Biochemist: The target is a DNA-binding NtrC family response regulator from Aurantimonas, possibly just one domain of it: MSSMLVEASVDFSGRSILIIEDEALIAMEMQEAIEAAGGTVIGPAPSVREAMALIDAGHAIDAAILDIRLSDGISIEVAQRLKSSGVPLIFVTGYDGWHMPGDLEDVPVHRKPNDPENVVRVLFDTWRRVRE

The starting design is a 93-residue minibinder: SSIRTIIIYYLKPGTDEWYVLQLELDEDGRIVIREGPASEPPERGEELKTFEPDDSIEEILDWVDEFERDRNPEKRRRRHRRLLRKLLKRLRQ

Structure prediction before any mutation:
């Protein structure tokens, strides 16, 4: 079957996904959805400080989901660090008070609430585009 | 890492406005439940209920499920109840 345009099933087998989210129930929903897709979760990190520590620890991060506003600040610097390392990422946030710097203008931003299955689908589609 | 707040989103019945239900562990070990527009800080929301430290987790879960009955679909409510039970157990350790 050549050039099938059917949406591929979400499959993160062998991939490690960083979740940066300080809302515990939402973080658990995202983690369960990533694990159901075969992925491994790094975090969830509830803060900028913890997210940076996970990145500095040298984990292989294949993709990331970030909230913009966290308990100790705004995740823009974390996102910039990940993007400069070639890590595909998306934002999922209920916060409106941010200004997106130019180097992050092409990063998808999705509003909360968002069902975890949809979040994982969006991340998978983003990750695939970067790897193509 | 210590969890002190839990947020549940819902569509306010009869509107296109998103609201949040916030459960917050206070300094005395009570669970304070508030609601308000998703566009506003949850801590400024209207207080709806307070549970004492010795109220059972099941009482809290029952209250939340009843609150969600006309606000979220059944699949989401079942997931919330399952996950909320885990989180409330962790909060009380």
């Amino acid at each position: 079957m050549s050039s099938m345009l059917v949406e591929a099933s979400v499959d993160f087998s062998g991939r490690s996904i960083l979740i940066i989210e300080d809302e515990a129930l939402i973080a658990m929903e995202m983690q369960e959805a990533i694990e159901a897709a075969g992925g491994t979760v790094i975090g969830p990190a509830p803060s900028v400080r913890e997210a940076m520590a996970l990145i500095d620890a040298g984990h292989a991060i294949d993709a990331a989901i970030l909230d913009i506003r966290l308990s100790d600040g705004i995740s823009i610097e974390v996102a910039q660090r990940l993007k400069s390392s070639g890590v595909p990422l998306i934002f999922v946030t209920g916060y409106d008070g941010w200004h997106m710097p130019g180097d992050l203008e092409d990063v998808p931003v999705h509003r909360k609430p968002n069902d975890p299955e949809n979040v994982v689908r969006v991340l998978f589609d983003t990750w695939r585009r970067v790897r193509e | 890492s210590s969890i002190r707040t839990i947020i549940i989103y819902y569509l306010k019945p009869g509107t296109d406005e998103w609201y949040v239900l916030q459960l917050e562990l206070d300094e005395d070990g009570r669970i304070v439940i508030r609601e308000g527009p998703a566009s506003e800080p949850p801590e400024r929301g209207e207080e709806l209920k307070t549970f004492e430290p010795d109220d059972s987790i099941e009482e809290i879960l029952d209250w939340v499920d009843e609150f969600e009955r006309d606000r979220n679909p059944e699949k989401r409510r079942r997931r919330h109840r399952r996950l909320l039970r885990k989180l409330l157990k962790r909060l009380r350790q």

Where do they meet?

Structural biologist: On the target's helical residues A24, L25, I26, M28, E29, E32, P116 and E117, its loop residues E23, G94, K112, P113 and D115, and R111 on a strand. The site mixes hydrophobic and acidic side chains, and the binder faces it with its second helix, its first two strands and its N-terminal loop. Every structure and outcome here is a computational prediction, not an assay result.

Biochemist: Taking the best design so far as the reference each time, what does R82→Y/L83→Y do in the binder's second helix?

Structural biologist: It underperforms in silico, so the starting design remains the reference. R82 forms a salt bridge with the target's E32, which Y82 only grazes. Y83 keeps leucine's packing on the target's M28 and E29 and adds a hydrogen bond to E32, but the binder's H80 loses its hydrogen bond to E29. A neutral hydroxyl may be poor compensation for those losses.

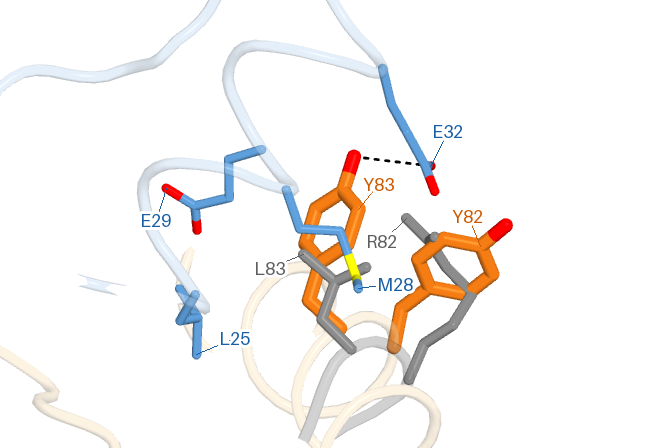
R82→Y/L83→Y near the target's M28, E29 and E32, with old side chains in gray, new ones in orange and target residues in blue. Each close-up shows one of several predicted models, with close polar atoms joined by dashes; some don't hold up in repeat predictions, and the text doesn't count them.

Biochemist: What about I3→W, in the N-terminal loop?

Structural biologist: That outperforms the starting design in silico and becomes the reference. Isoleucine rests against the target's A24 alone, while tryptophan spreads across E23, A24, A27 and P46. The binder's I8 also settles against the target's L25. The extra buried surface may help in this setting, though that doesn't establish a need for a ring.

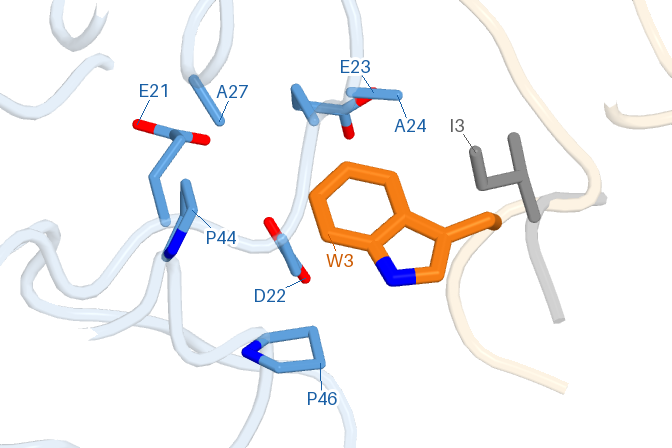
I3→W beside the target's E23, A24, A27 and P46.

Biochemist: And W3→L/R76→K, in that loop and the second helix?

Structural biologist: The pair is predicted to be very harmful. L3 only brushes the target's A24, and K76 gives up arginine's salt bridge to the target's D115. The binder's R79 also switches from the target's E29 to E117. Lysine keeps the charge but is shorter and has different hydrogen-bonding geometry, which might unsettle these pairings. This variant can't separate the two swaps.

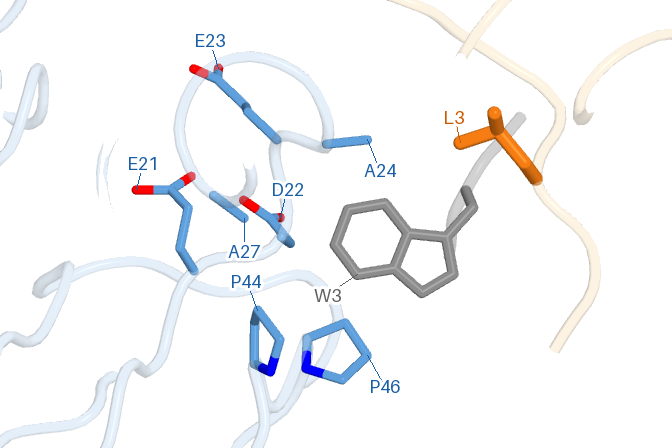
W3→L with the target's E23, A24, A27 and P46.

Biochemist: How does L83→F/L87→A fare, with one helix residue larger and one smaller?

Structural biologist: It underperforms badly in silico. L87 covers the target's A24, L25 and M28, whereas alanine reaches only M28. F83 extends its packing to the target's E32, while the binder's K86 loses a salt bridge there. Uncovering the hydrophobic patch is a plausible cost, though phenylalanine may contribute.

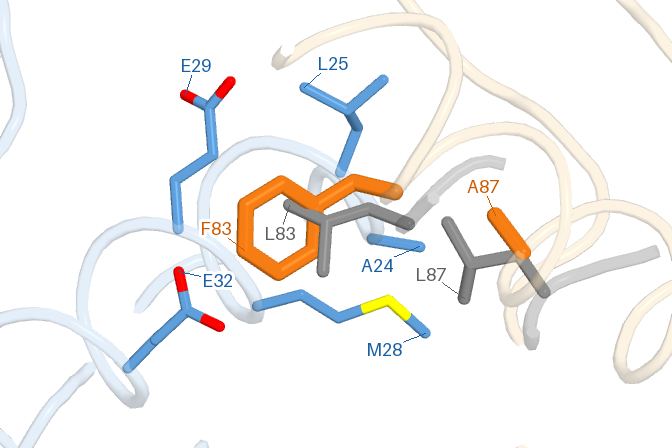
L83→F/L87→A facing the target's A24, L25, M28, E29 and E32.

Biochemist: What happens with R76→G/L87→K, both in the same helix?

Structural biologist: The prediction is severe harm, with no reliable placement of the binder, so I can only reason from the old contacts. Glycine cannot pair with the target's D115 and tends to weaken helices. Lysine brings a charge to where leucine covers the target's A24, L25 and M28.

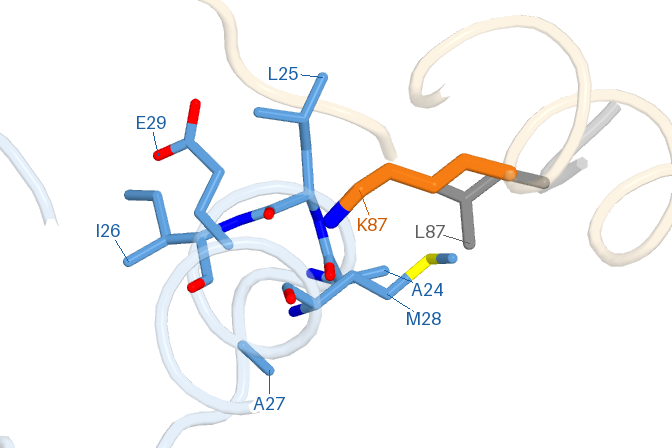
L87→K, laid onto the earlier design's pose, near the target's A24, L25 and M28.

Biochemist: Y9→D/R79→E puts acids in the first strand and second helix. What is the result?

Structural biologist: It underperforms by a wide margin in silico, and the docking becomes uncertain. In the reference, Y9 lies against the target's I26, K112 and P113, a surface that small, charged aspartate would cover poorly. R79 pairs with the target's E29, so glutamate probably turns attraction into repulsion.

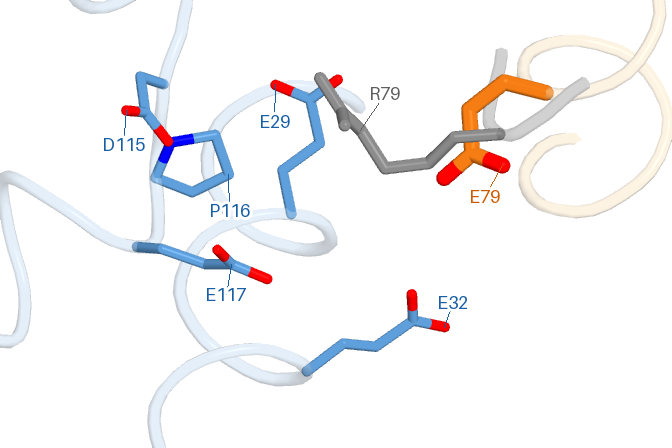
R79→E among the target's E29, D115, P116 and E117.

Biochemist: And R79→E/L83→V?

Structural biologist: That is predicted to be very harmful too, again without a dependable binding pose. Y9 is intact, but the charge reversal opposite the target's E29 remains. Valine is also shorter than leucine and less comfortable in a helix, so it may not preserve the packing on the target's M28 and E29.

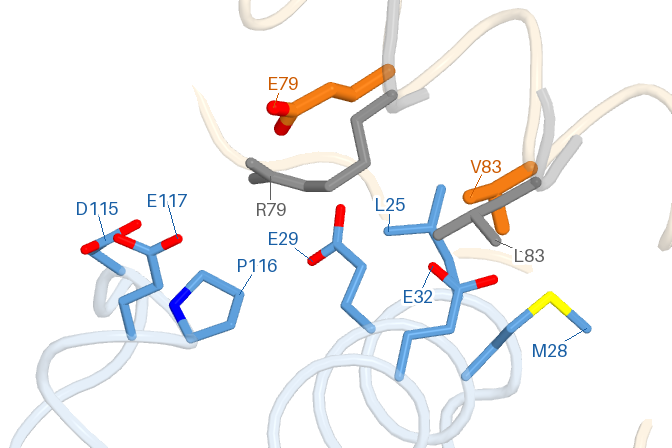
R79→E/L83→V with the target's L25, M28, E29 and P116.

Biochemist: What does R44→D, a charge reversal in a binder loop, do?

Structural biologist: It is predicted to be harmless, with about the same result as the reference, which stays in place. Neither side chain makes lasting contact with the target, which probably explains the tolerance. The binder's R79 picks up a salt bridge to the target's D115, without evident benefit.

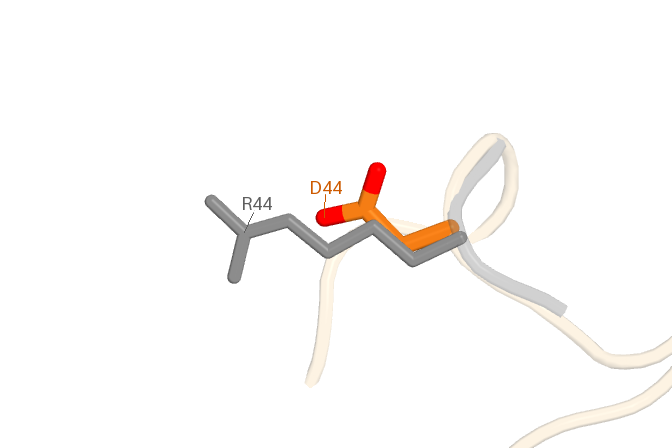
R44→D, with no target residue close enough to be drawn.

Biochemist: How about I8→Q/Y9→L, neighbors on the first strand?

Structural biologist: The variant heavily underperforms in silico and has no trustworthy pose. Glutamine puts a polar group where I8 meets the target's L25. Leucine stays hydrophobic but lacks tyrosine's reach and flat face for the target's I26, K112 and P113. Either change could be responsible.

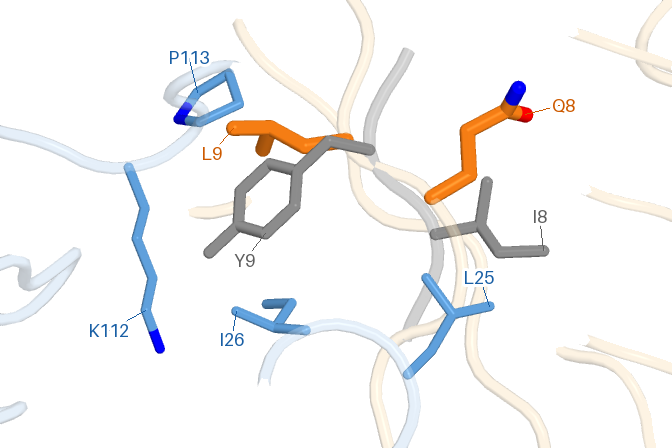
I8→Q/Y9→L, laid onto the earlier design's pose, beside the target's L25, I26, K112 and P113.

Biochemist: What about neutral replacements, Y9→Q/R79→V?

Structural biologist: They are predicted to be very harmful, and the binder's position is unresolved. Glutamine has no ring to lay on the target's P113, and valine cannot form a salt bridge with the target's E29. Since neither adds a negative charge, losing the original interactions may be damaging enough without repulsion.

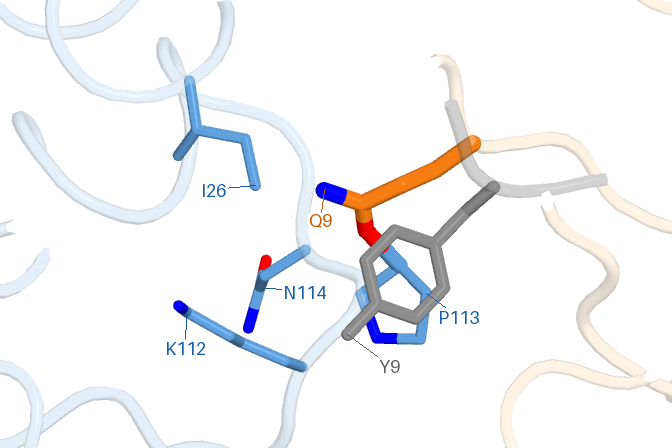
Y9→Q near the target's I26, K112 and P113.

Biochemist: What comes of W18→Y/L87→F, in the second strand and second helix?

Structural biologist: It underperforms in silico, though less drastically. Y18 still packs against the target's P113, as tryptophan does. F87 keeps the target's A24 but loses L25 and M28, although the binder's L83 now reaches L25. I suspect the rigid ring fits this patch less well than leucine, but the smaller residue at 18 could also matter.

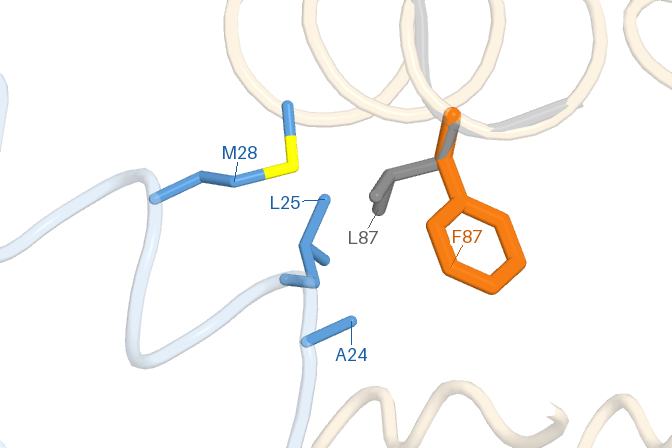
L87→F opposite the target's A24, L25 and M28.

Biochemist: And A38→K/L91→M, in a loop and near the end of the second helix?

Structural biologist: This pair is predicted to be helpful and makes the new reference, with W3 retained. A38 has no stable contact, whereas the longer lysine hydrogen-bonds to the backbone of the target's K112. Position 91 has no persistent contact before or after, and the binder's L83 gains packing on the target's L25. The new hydrogen bond is an appealing explanation, but neither swap appears alone.

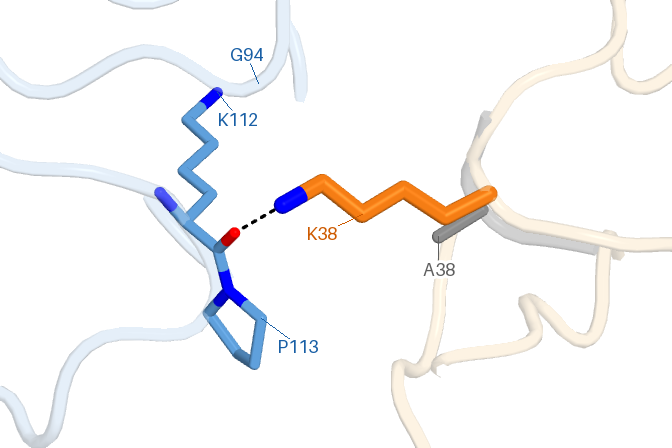
A38→K beside the target's G94, K112 and P113.

Biochemist: What does R90→M do in that helix?

Structural biologist: It is predicted to be harmless but brings no gain, so it isn't kept. Arginine just skims the target's M28, and methionine makes no consistent contact. The position seems too peripheral for its charge to matter much.

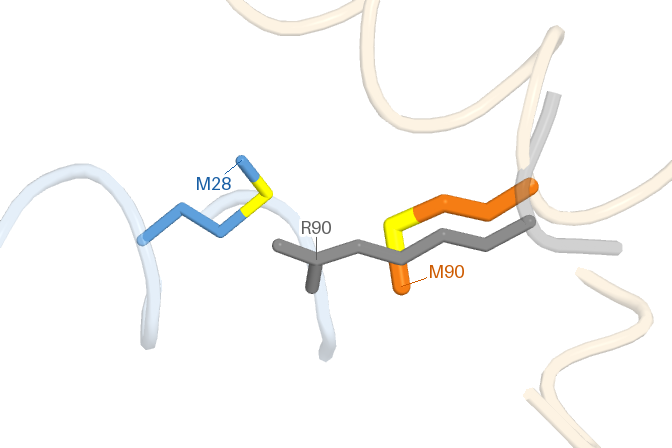
R90→M near the target's M28.

Biochemist: How does Y9→I/R79→S compare?

Structural biologist: It greatly underperforms the reference in silico. I9 holds on to the target's P113 but loses K112. S79 gives up both the salt bridge to the target's E29 and the packing on P116, leaving a glancing contact with E32. Both replacements appear too short to span what the originals do.

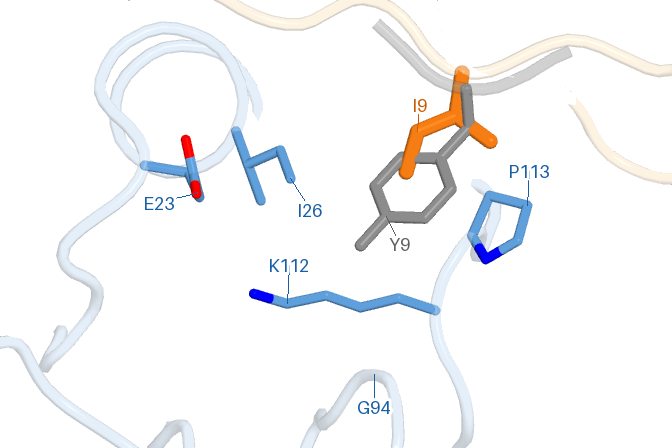
Y9→I with the target's E23, I26, K112 and P113.

Biochemist: And I7→L/L84→P, in the first strand and second helix?

Structural biologist: These swaps are predicted to be highly harmful, leaving no credible pose. I7 packs against the target's E23, while L84 hardly reaches the target's L25. Proline lacks the backbone hydrogen a helix needs, so it may distort the segment carrying the binder's L83 and L87. Leucine's part at position 7 can't be separated from that.

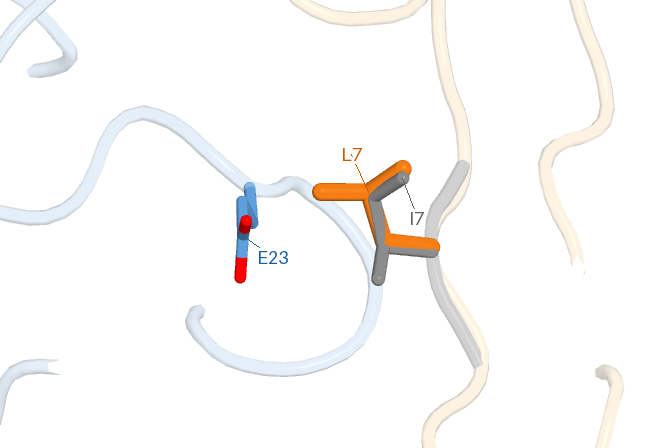
I7→L, laid onto the earlier design's pose, next to the target's E23.

Biochemist: What about R79→M by itself?

Structural biologist: It underperforms sharply in silico. Methionine still packs on the target's E29, but the salt bridge and the contact with the target's P116 are gone. This isolates position 79 and suggests that a long side chain is insufficient without arginine's charged tip. That fits the variants carrying glutamate, valine or serine there.

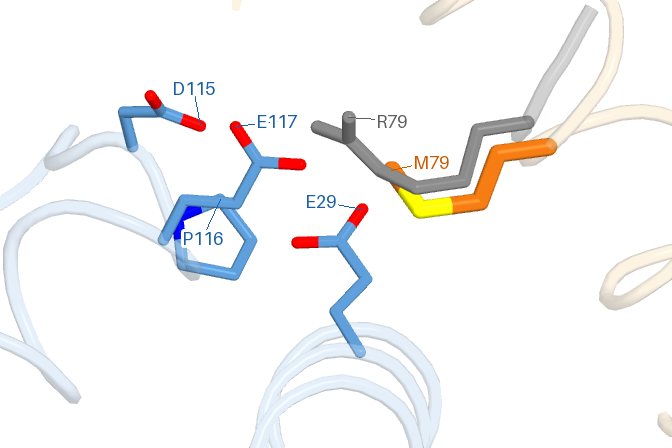
R79→M among the target's E29, D115, P116 and E117.

Biochemist: What happens with W3→L/D65→E, in the N-terminal loop and first helix?

Structural biologist: It outperforms the reference in silico, and both swaps are kept. In that reference W3 packs only on the target's A24, which L3 merely grazes. Neither acid at 65 has a steady target contact. The binder's I6 leaves the target's L25, while Y9 gains packing and a hydrogen bond with the target's E23. That bond also appears with W3→L/R76→K, so the contacts don't fully explain the gain. The contrast casts suspicion on R76→K, although the backgrounds differ.

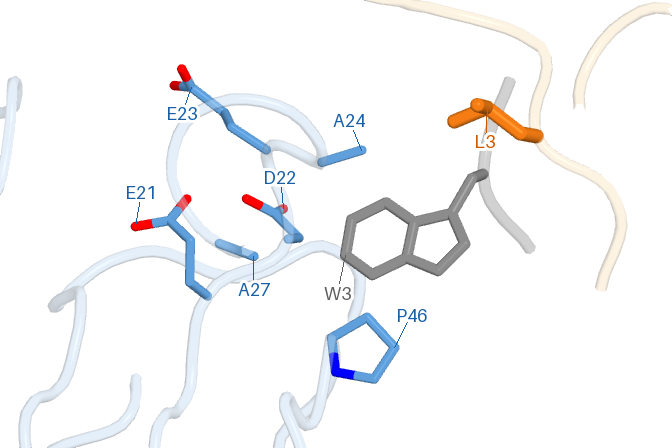
W3→L near the target's E23, A24, A27 and P46.

Biochemist: Which design is best overall?

Structural biologist: The one carrying I3→L/A38→K/D65→E/L91→M relative to the start. It far outperforms the starting design in silico, and its interface is predicted with confidence. Its sequence is: SSLRTIIIYYLKPGTDEWYVLQLELDEDGRIVIREGPKSEPPERGEELKTFEPDDSIEEILDWVEEFERDRNPEKRRRRHRRLLRKLLKRMRQ

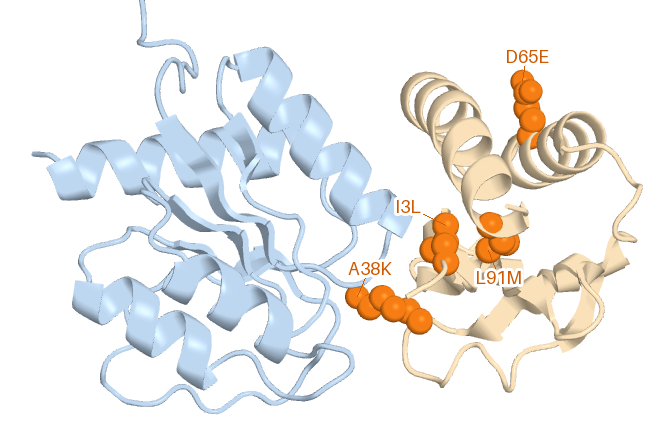
The final complex, with the target in pale blue, the binder in pale orange and side chains that differ from the start as orange spheres.

Biochemist: So what does this target want from a binder?

Structural biologist: The predictions favor a helix with basic side chains facing the target's acids. The clearest case is arginine at binder position 79, pairing with the target's E29 and packing on P116. Around it, the binder's K75, R76 and R82 pair with the target's E117, D115 and E32, respectively, and H80 hydrogen-bonds to E29.

They also favor leucines at 83 and 87 over the target's A24, L25 and M28 patch, and the binder's aromatic Y9 and W18 against the target's P113, with Y9 also hydrogen-bonding to E23. Lysine at 38 can reach the backbone of the target's K112, despite the like charge of the target's R111 nearby. These preferences are less certain because they come from paired swaps. Binder positions 44 and 90 tolerate the changes tried, and position 3 seems to depend on context.

The predictions argue against acidic or neutral replacements for R79, losing the ring at 9, replacing the leucines at 83 and 87 with smaller, aromatic or charged residues, and putting glycine or proline into the binding helix.